The target was a tautomerase cis-CaaD-like domain-containing protein from leotiomyceta, or possibly a single domain of it, and the site was a mostly helical patch of its surface.

Target sequence: MPLWVFTHTQNTFSPSEKSELAQLLTNLYVKVLIPAFFVNVQFIELGPSDIYVGGEGRSSSSKYTSISIYHPARGFDSDASKKRFLDKVDSILTPRFQEKGMDWEYFIQETPRDLWRISGVAPPAAGSEREKEWFRLNKPTPERESL

Starting minibinder, 86 residues: QRLVLTKSQKTTVELNVEYFYRKYGLSYDEMYRAAMRSNNPNAKKVMAALKRGEVSDDDDDDDDDEFDDLVDDLFDFLLEVAKAAQ

Folding the sequences together gives this model.
């Protein structure tokens, strides 16, 4: 499940901006047939005594966003495919974050497929017919379901 | 010239088209006609190839940066169509 955790200064994003970002980030994965419900986007607002960059506090008047991105099960095949994905991410983030006058940083951590569960179910192999079923249904199916 | 999708590429396009039907209520005919009337050559190519229904047996399709660009352009085009329809 791609997990995106935005930790950010107060008053950085409105509810509608969060909803739009969550959908745009979900679209990055749907394009390559990852089920939409795999994509988990969270926003955590931090007060001015709880976020520091270079030892200096950040607040609604000096906005900052740190994004932790976790990709279970799918790595990148090449430096070129990494660049392509980062460029897509940047096309979403850069115009929106620059408009807000904000500094930001993100990283992507890959995690093993076999250490991953969704509602107690082991997710199907990438590209499998069961994964396509989950894509269409936008929900998991019980283990040991025939077909 | 004329785009012919591999089986894997056809599946990718079909599932993305189904996603827009399910998520945004766009019918296949609406998506096809919007693409054909548009200035988007990649969306035109992909939707025309899907309508023709020809399938290639080529095994090297999954690493094709040109196909990835086609899917990106199609998806972004269909998203604009969906926005205009709300």
């Amino acid at each position: 499940m791609p997990l995106w955790v935005f930790t950010h200064t107060q008053n950085t994003f409105s509810p509608s901006e969060k909803s739009e970002l969550a959908q745009l980030l979900t679209n990055l994965y749907v394009k390559v047939l990852i089920p939409a419900f795999f994509v988990n986007v969270q926003f955590i607002e931090l007060g001015p005594s709880d976020i520091y960059v270079g030892g200096e506090g950040r607040s609604s008047s000096s906005k900052y966003t740190s994004i932790s991105i976790y990709h279970p099960a799918r790595g990148f095949d090449s430096d070129a495919s990494k660049k392509r994905f980062l460029d897509k991410v940047d096309s979403i983030l850069t115009p929106r974050f620059q408009e807000k006058g904000m500094d930001w940083e993100y990283f992507i951590q890959e995690t093993p497929r076999d250490l991953w569960r969704i509602s107690g179910v082991a997710p199907p192999a990438a590209g499998s017919e069961r994964e396509k079923e989950w894509f269409r249904l936008n929900k998991p199916t019980p283990e040991r379901e025939s077909l | 010239q004329r785009l012919v999708l591999t089986k894997s590429q056809k599946t990718t396009v079909e599932l993305n088209v189904e996603y827009f039907y399910r998520k945004y209520g766009l019918s296949y005919d609406e998506m096809y006609r919007a693409a054909m009337r548009s200035n988007n050559p990649n969306a035109k190519k992909v939707m025309a190839a899907l309508k023709r229904g020809e399938v290639s047996d080529d095994d090297d399709d999954d690493d094709d940066d040109e196909f990835d660009d086609l899917v990106d352009d199609l998806f972004d085009f269909l998203l604009e169509v969906a926005k205009a329809a709300q």

On the binder's helix 1, L15 and Y19 covered a hydrophobic area around target V30, L33 and F135. On helix 4, F75 lay against target N27, V30 and K31, while aspartates paired with target K31, R84 and K88. All structures here were computer models, and the effects on binding were predicted from them, not measured.

The first design, T12->I/F75->H, was computed to be unfavorable. Binder I12 touched target L33 as threonine had, and H75 kept the phenylalanine's neighbors while adding a hydrogen bond to target N27. Binder T11 lost contact with target K132, but neither mutation could be singled out as the cause.

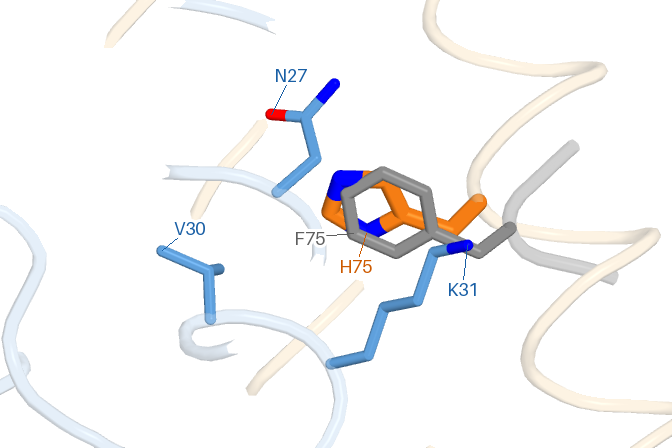
F75->H beside target N27, V30 and K31, with the old side chain gray, the new one orange and target residues blue. Each close-up shows one of several predicted models, with close polar atoms joined by dashes; a bond that most other predictions lack is treated as absent in the text.

R22->K/F75->Y, also made from the starting sequence, gave a predicted loss. Binder R22 had hydrogen-bonded to the backbone of target F135 and R136, whereas lysine reached only R136. Binder Y75 bonded to target N27 but left V30, so the new polar contact apparently did not repay what was given up.

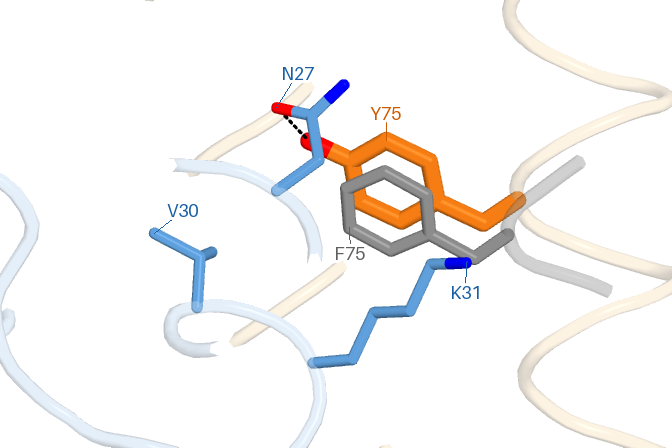
F75->Y with target N27, V30 and K31.

T12->Y/E18->D brought a large predicted loss. Binder Y12 bonded to the backbone of target K31, while binder N16 stopped doing so. The shorter acid at 18 lost its salt bridge to target R136, probably for lack of reach, and binder D69 lost its bridge to target R84.

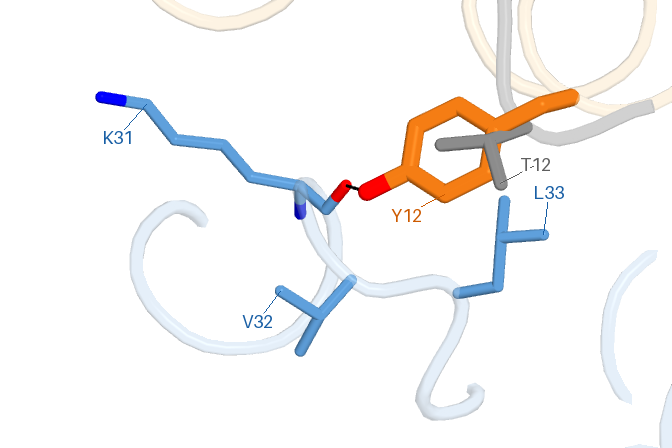
T12->Y near target K31, V32 and L33.

D68->L/F75->V was computed to be roughly neutral and was not kept. Binder L68 rested against target R84, which aspartate had only grazed, while V75 retained just K31 of the ring's target partners. These changes may have offset each other.

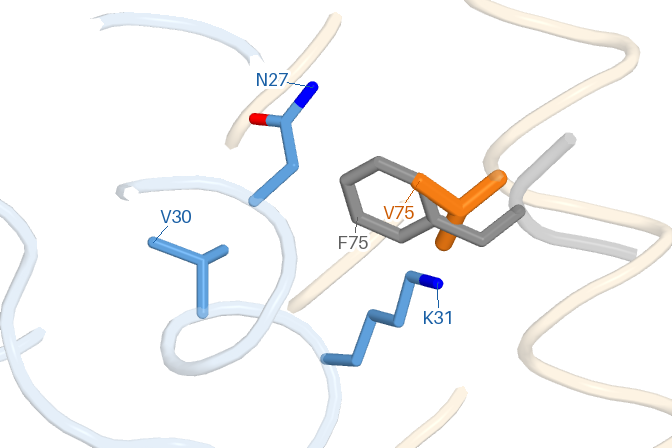
F75->V with target N27, V30 and K31.

Y19->T/D68->Q was computed to be strongly unfavorable. The binder could not be placed reliably, so there were no new contacts to interpret. Binder Y19 had bonded to target Q23 and covered V30 and F135, making its removal the likelier cause, though the glutamine was not tested separately.

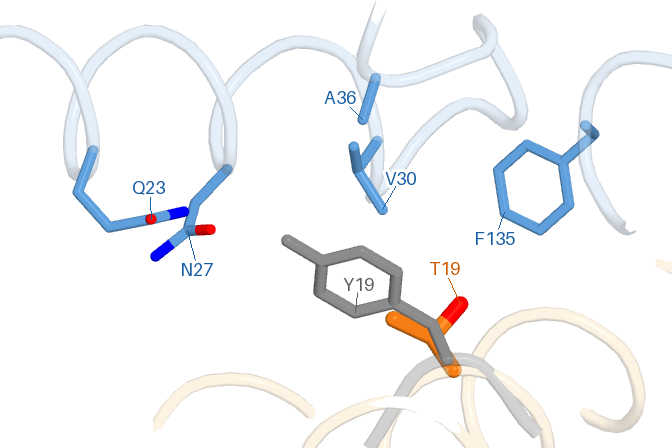
Y19->T among target Q23, N27, V30, A36 and F135.

With D68->F/L79->M, the prediction was about unchanged, and the starting sequence remained the best design so far. Binder F68 found target V32 without evident benefit, and M79, like leucine, only brushed target N27.

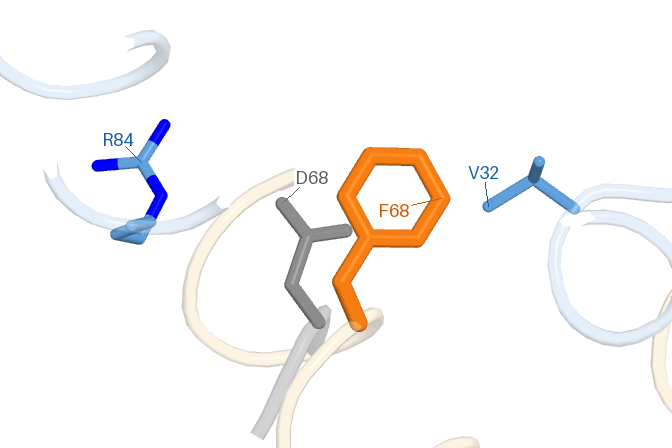
D68->F with target V32 and R84.

N16->Y/F75->L came out as a predicted loss. Binder Y16 kept the backbone bond to target K31 and spread over V30, L33 and F135, but binder L75 let go of target N27 and V30. Binder R22 and D69 also lost their links to target F135 and R84, respectively, which may have outweighed the extra packing.

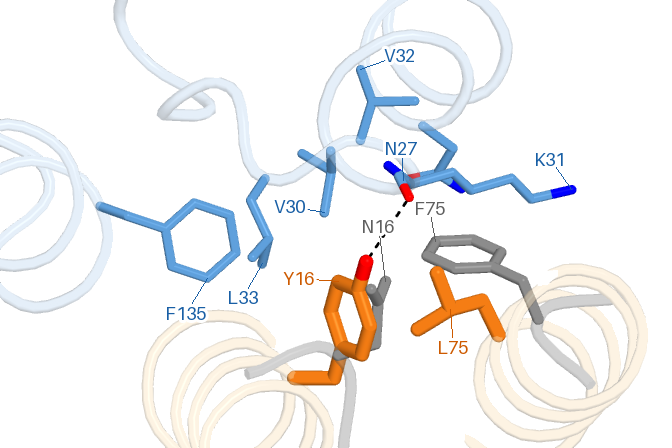
N16->Y/F75->L with target N27, V30, K31, V32, L33 and F135.

M47->L/L79->Y produced a predicted gain and became the best design so far. Where binder L79 had hardly reached the target, tyrosine lay against target Q23 and L24, extending the footprint of helix 4. Position 47, on binder helix 3, had no lasting contact either way, so the ring was the more plausible contributor, although the mutations came together.

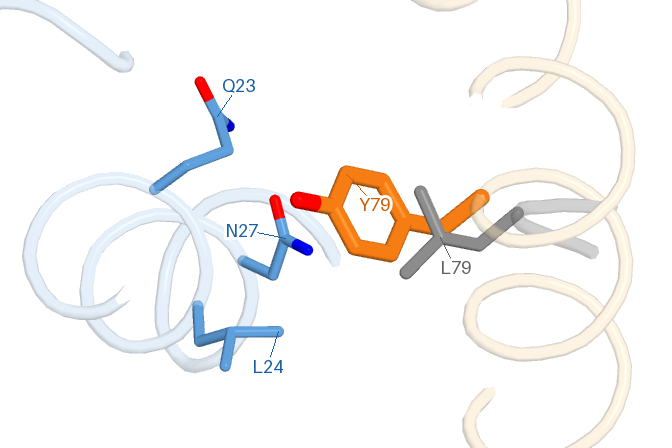
L79->Y beside target Q23, L24 and N27.

On that background, T12->A/L47->F was computed to be about neutral and was set aside. Binder A12 largely withdrew from target L33, and F47 stayed out of the interface, suggesting that neither position contributed much.

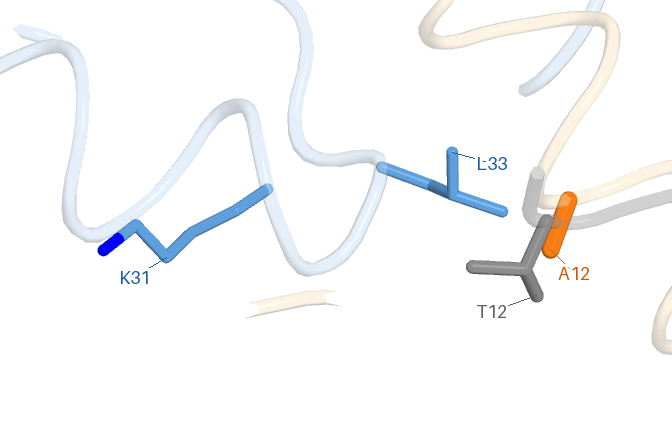
T12->A near target K31 and L33.

N16->V/F75->V was computed to be favorable, and both mutations were carried forward. Binder V16 gave up the backbone bond to target K31 and only skimmed the hydrophobic patch, while V75 held target N27 and K31. Binder Y19 gained packing against target A36, and binder K23 against target Q23. Perhaps the compact valines let their neighbors settle better, but V75 had brought no gain when paired with L68.

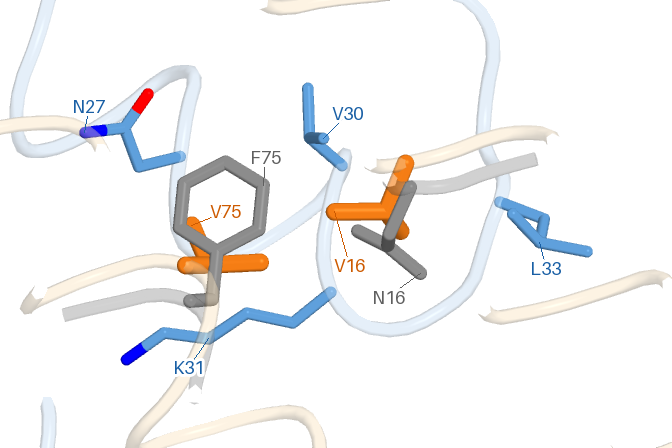
N16->V/F75->V with target N27, V30, K31 and L33.

V16->A/Y79->L led to a large predicted loss. Binder A16 had no persistent contact, and L79 only grazed target L24 and N27 instead of covering Q23 and L24. This fit a need for a large side chain at 79, although trimming position 16 may also have mattered.

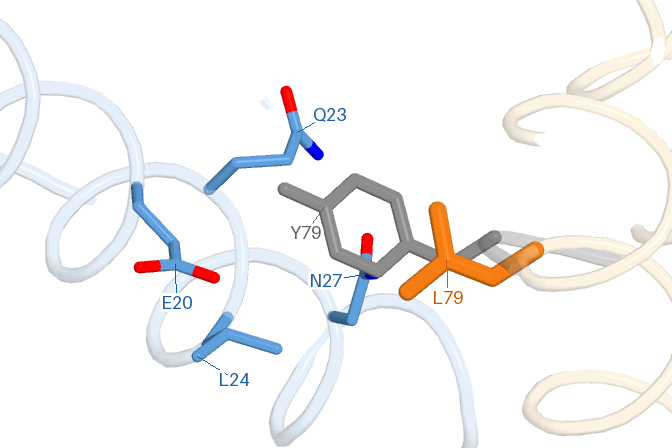
Y79->L with target E20, Q23, L24 and N27.

R22->F/D63->I was computed to be unfavorable. Replacing binder R22 removed a positive charge close to target R136, which might have been expected to help. Neither F22 nor the binder's loop residue I63 engaged the target, and the contacts did not explain the result.

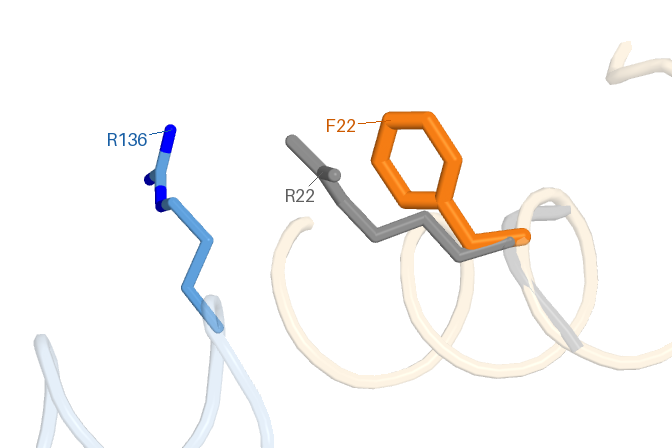
R22->F near target R136.

For Y79->F/E80->K, the outcome was a predicted loss. Binder F79 still covered target Q23 and L24, and position 80 remained off the interface, but binder K23 lost its hydrogen bond to target Q23. Either the missing hydroxyl or the charge reversal could have been responsible.

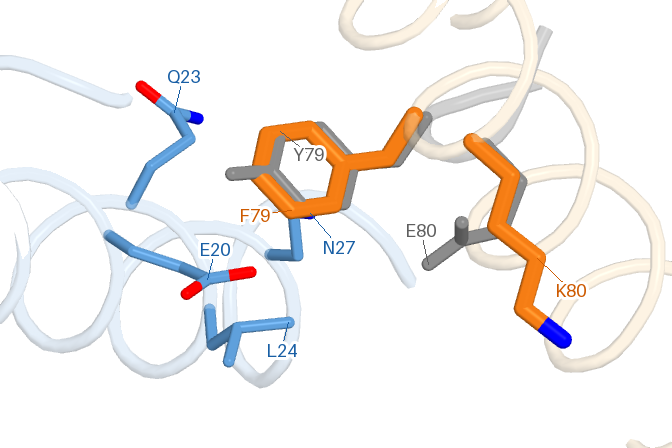
Y79->F/E80->K with target E20, Q23, L24 and N27.

L15->I/R22->E was computed to be unfavorable. Binder I15 kept target L33, K132 and F135 and added R136, while E22 formed no salt bridge despite its opposite charge. The contacts offered no clear reason, though beta-branched isoleucine generally suits a helix less well than leucine.

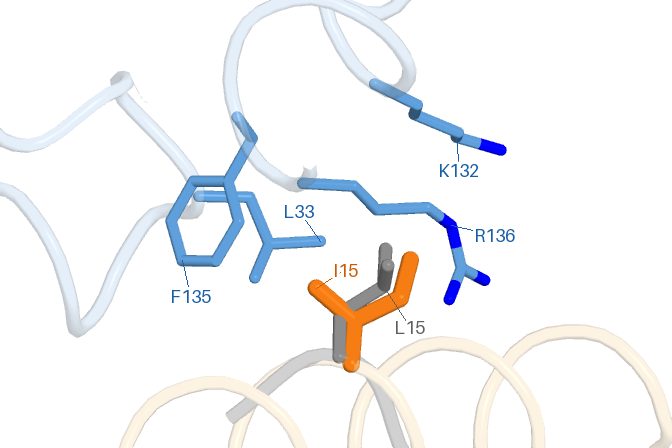
L15->I among target L33, K132, F135 and R136.

L15->K/K23->R resulted in a large predicted loss. Binder K15 left target K132 and placed a charge beside L33 and F135, probably a poor match for those hydrophobic residues. Binder R23 still bonded to target Q23, while the salt bridges of helix 4 were reshuffled.

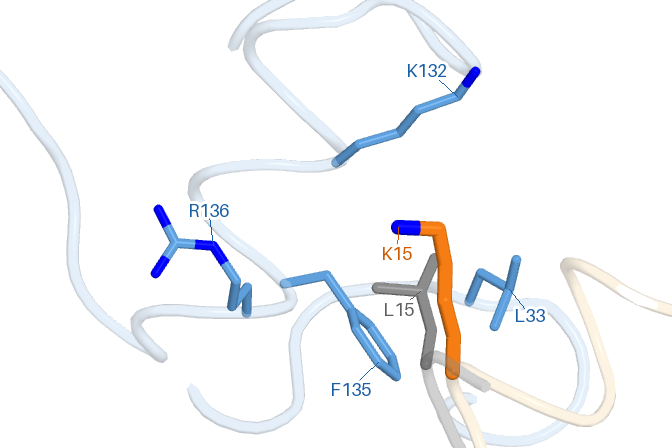
L15->K among target L33, K132, F135 and R136.

E18->K/V75->F gave a predicted loss. Binder position 18 went from grazing target R136 to no stable contact. The restored binder F75 regained target V30, yet binder Y19 and K23 lost their packing against target A36 and Q23, consistent with a bulky ring hindering the fit elsewhere.

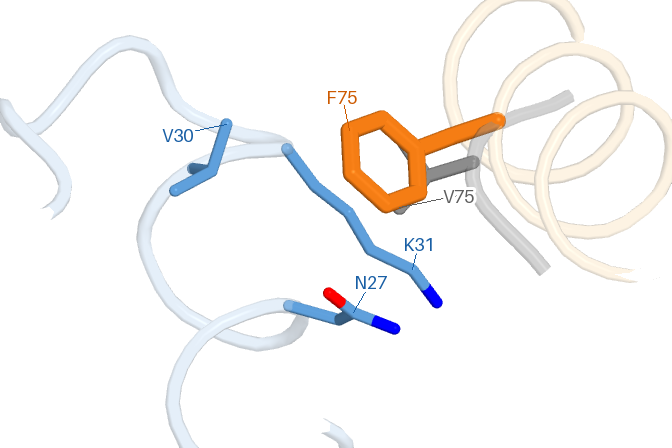
V75->F with target N27, V30 and K31.

L15->I/K23->E was computed to be strongly unfavorable. This time binder I15 lost target L33 and K132, and E23 switched from target Q23 to N138. Binder Y19 also lost its bond to target Q23, and binder K83 its bridge to target E20. The earlier I15 design had suffered less, hinting that the acid at 23 added to the damage.

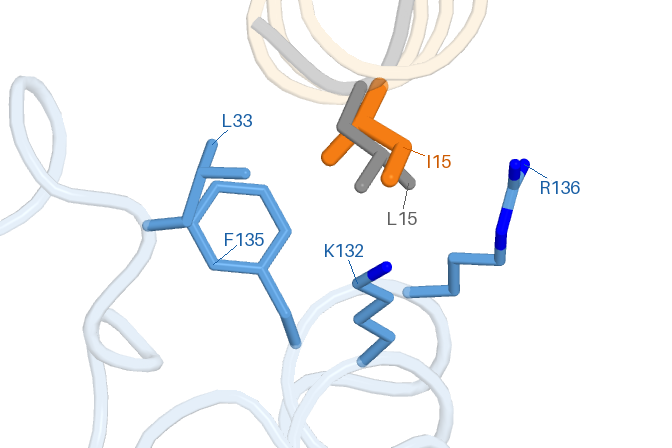
L15->I with target L33, K132, F135 and R136.

L15->T/F20->Q showed a large predicted loss. Binder T15 kept target L33 and F135 but no longer reached K132, and Q20 lost the phenylalanine's faint contact with target N27. Smaller, more polar side chains may have weakened both the interface and the binder's own packing.

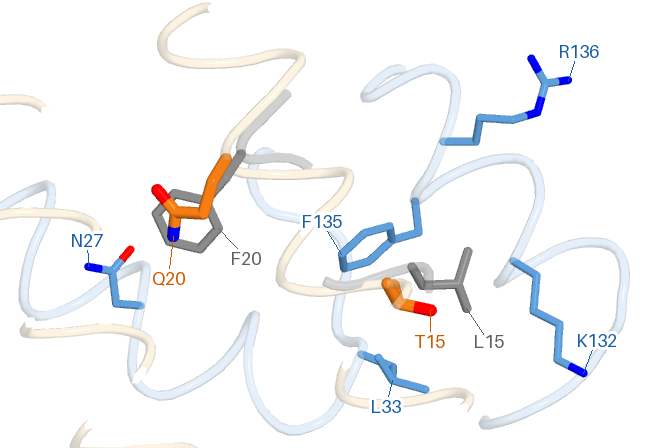
L15->T/F20->Q with target N27, L33, K132, F135 and R136.

The best design overall carried N16->V/M47->L/F75->V/L79->Y, a large predicted gain over the start, with a confidently modelled interface.

Final sequence: QRLVLTKSQKTTVELVVEYFYRKYGLSYDEMYRAAMRSNNPNAKKVLAALKRGEVSDDDDDDDDDEFDDLVDDLVDFLYEVAKAAQ

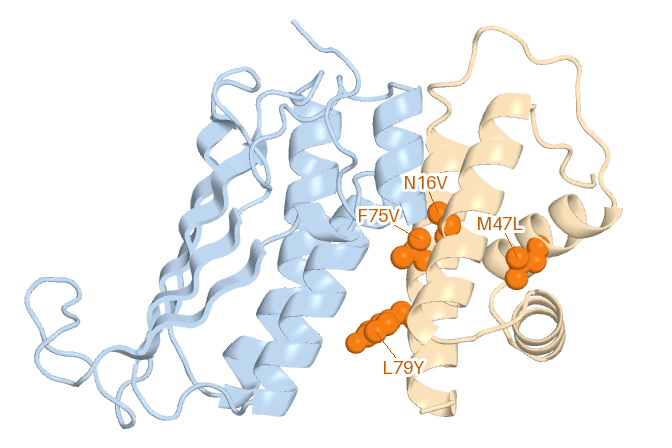
The final complex, with the target pale blue, the binder pale orange and side chains that differ from the start as orange spheres.

On binder helix 1, the predictions favored leucine at 15 against target L33, K132 and F135, tyrosine at 19 covering target V30, A36 and F135 while bonding to Q23, and lysine at 23 engaging that same glutamine. On helix 4 they favored tyrosine at 79 over target Q23 and L24, and a compact valine at 75 when paired with valine at 16. Binder D72, D76 and K83 supplied complementary charges to target K88, K31 and E20, respectively, though they were never varied.

Because the mutations came in pairs, the warnings about single positions were inferences. The predictions went against polar or beta-branched residues at binder position 15, removing the ring at 19 or 79, and replacing binder R22 or K23. Extra bulk at 12 or 16 and new hydrogen bonds from 75 brought no predicted gain in designs that gave up existing contacts.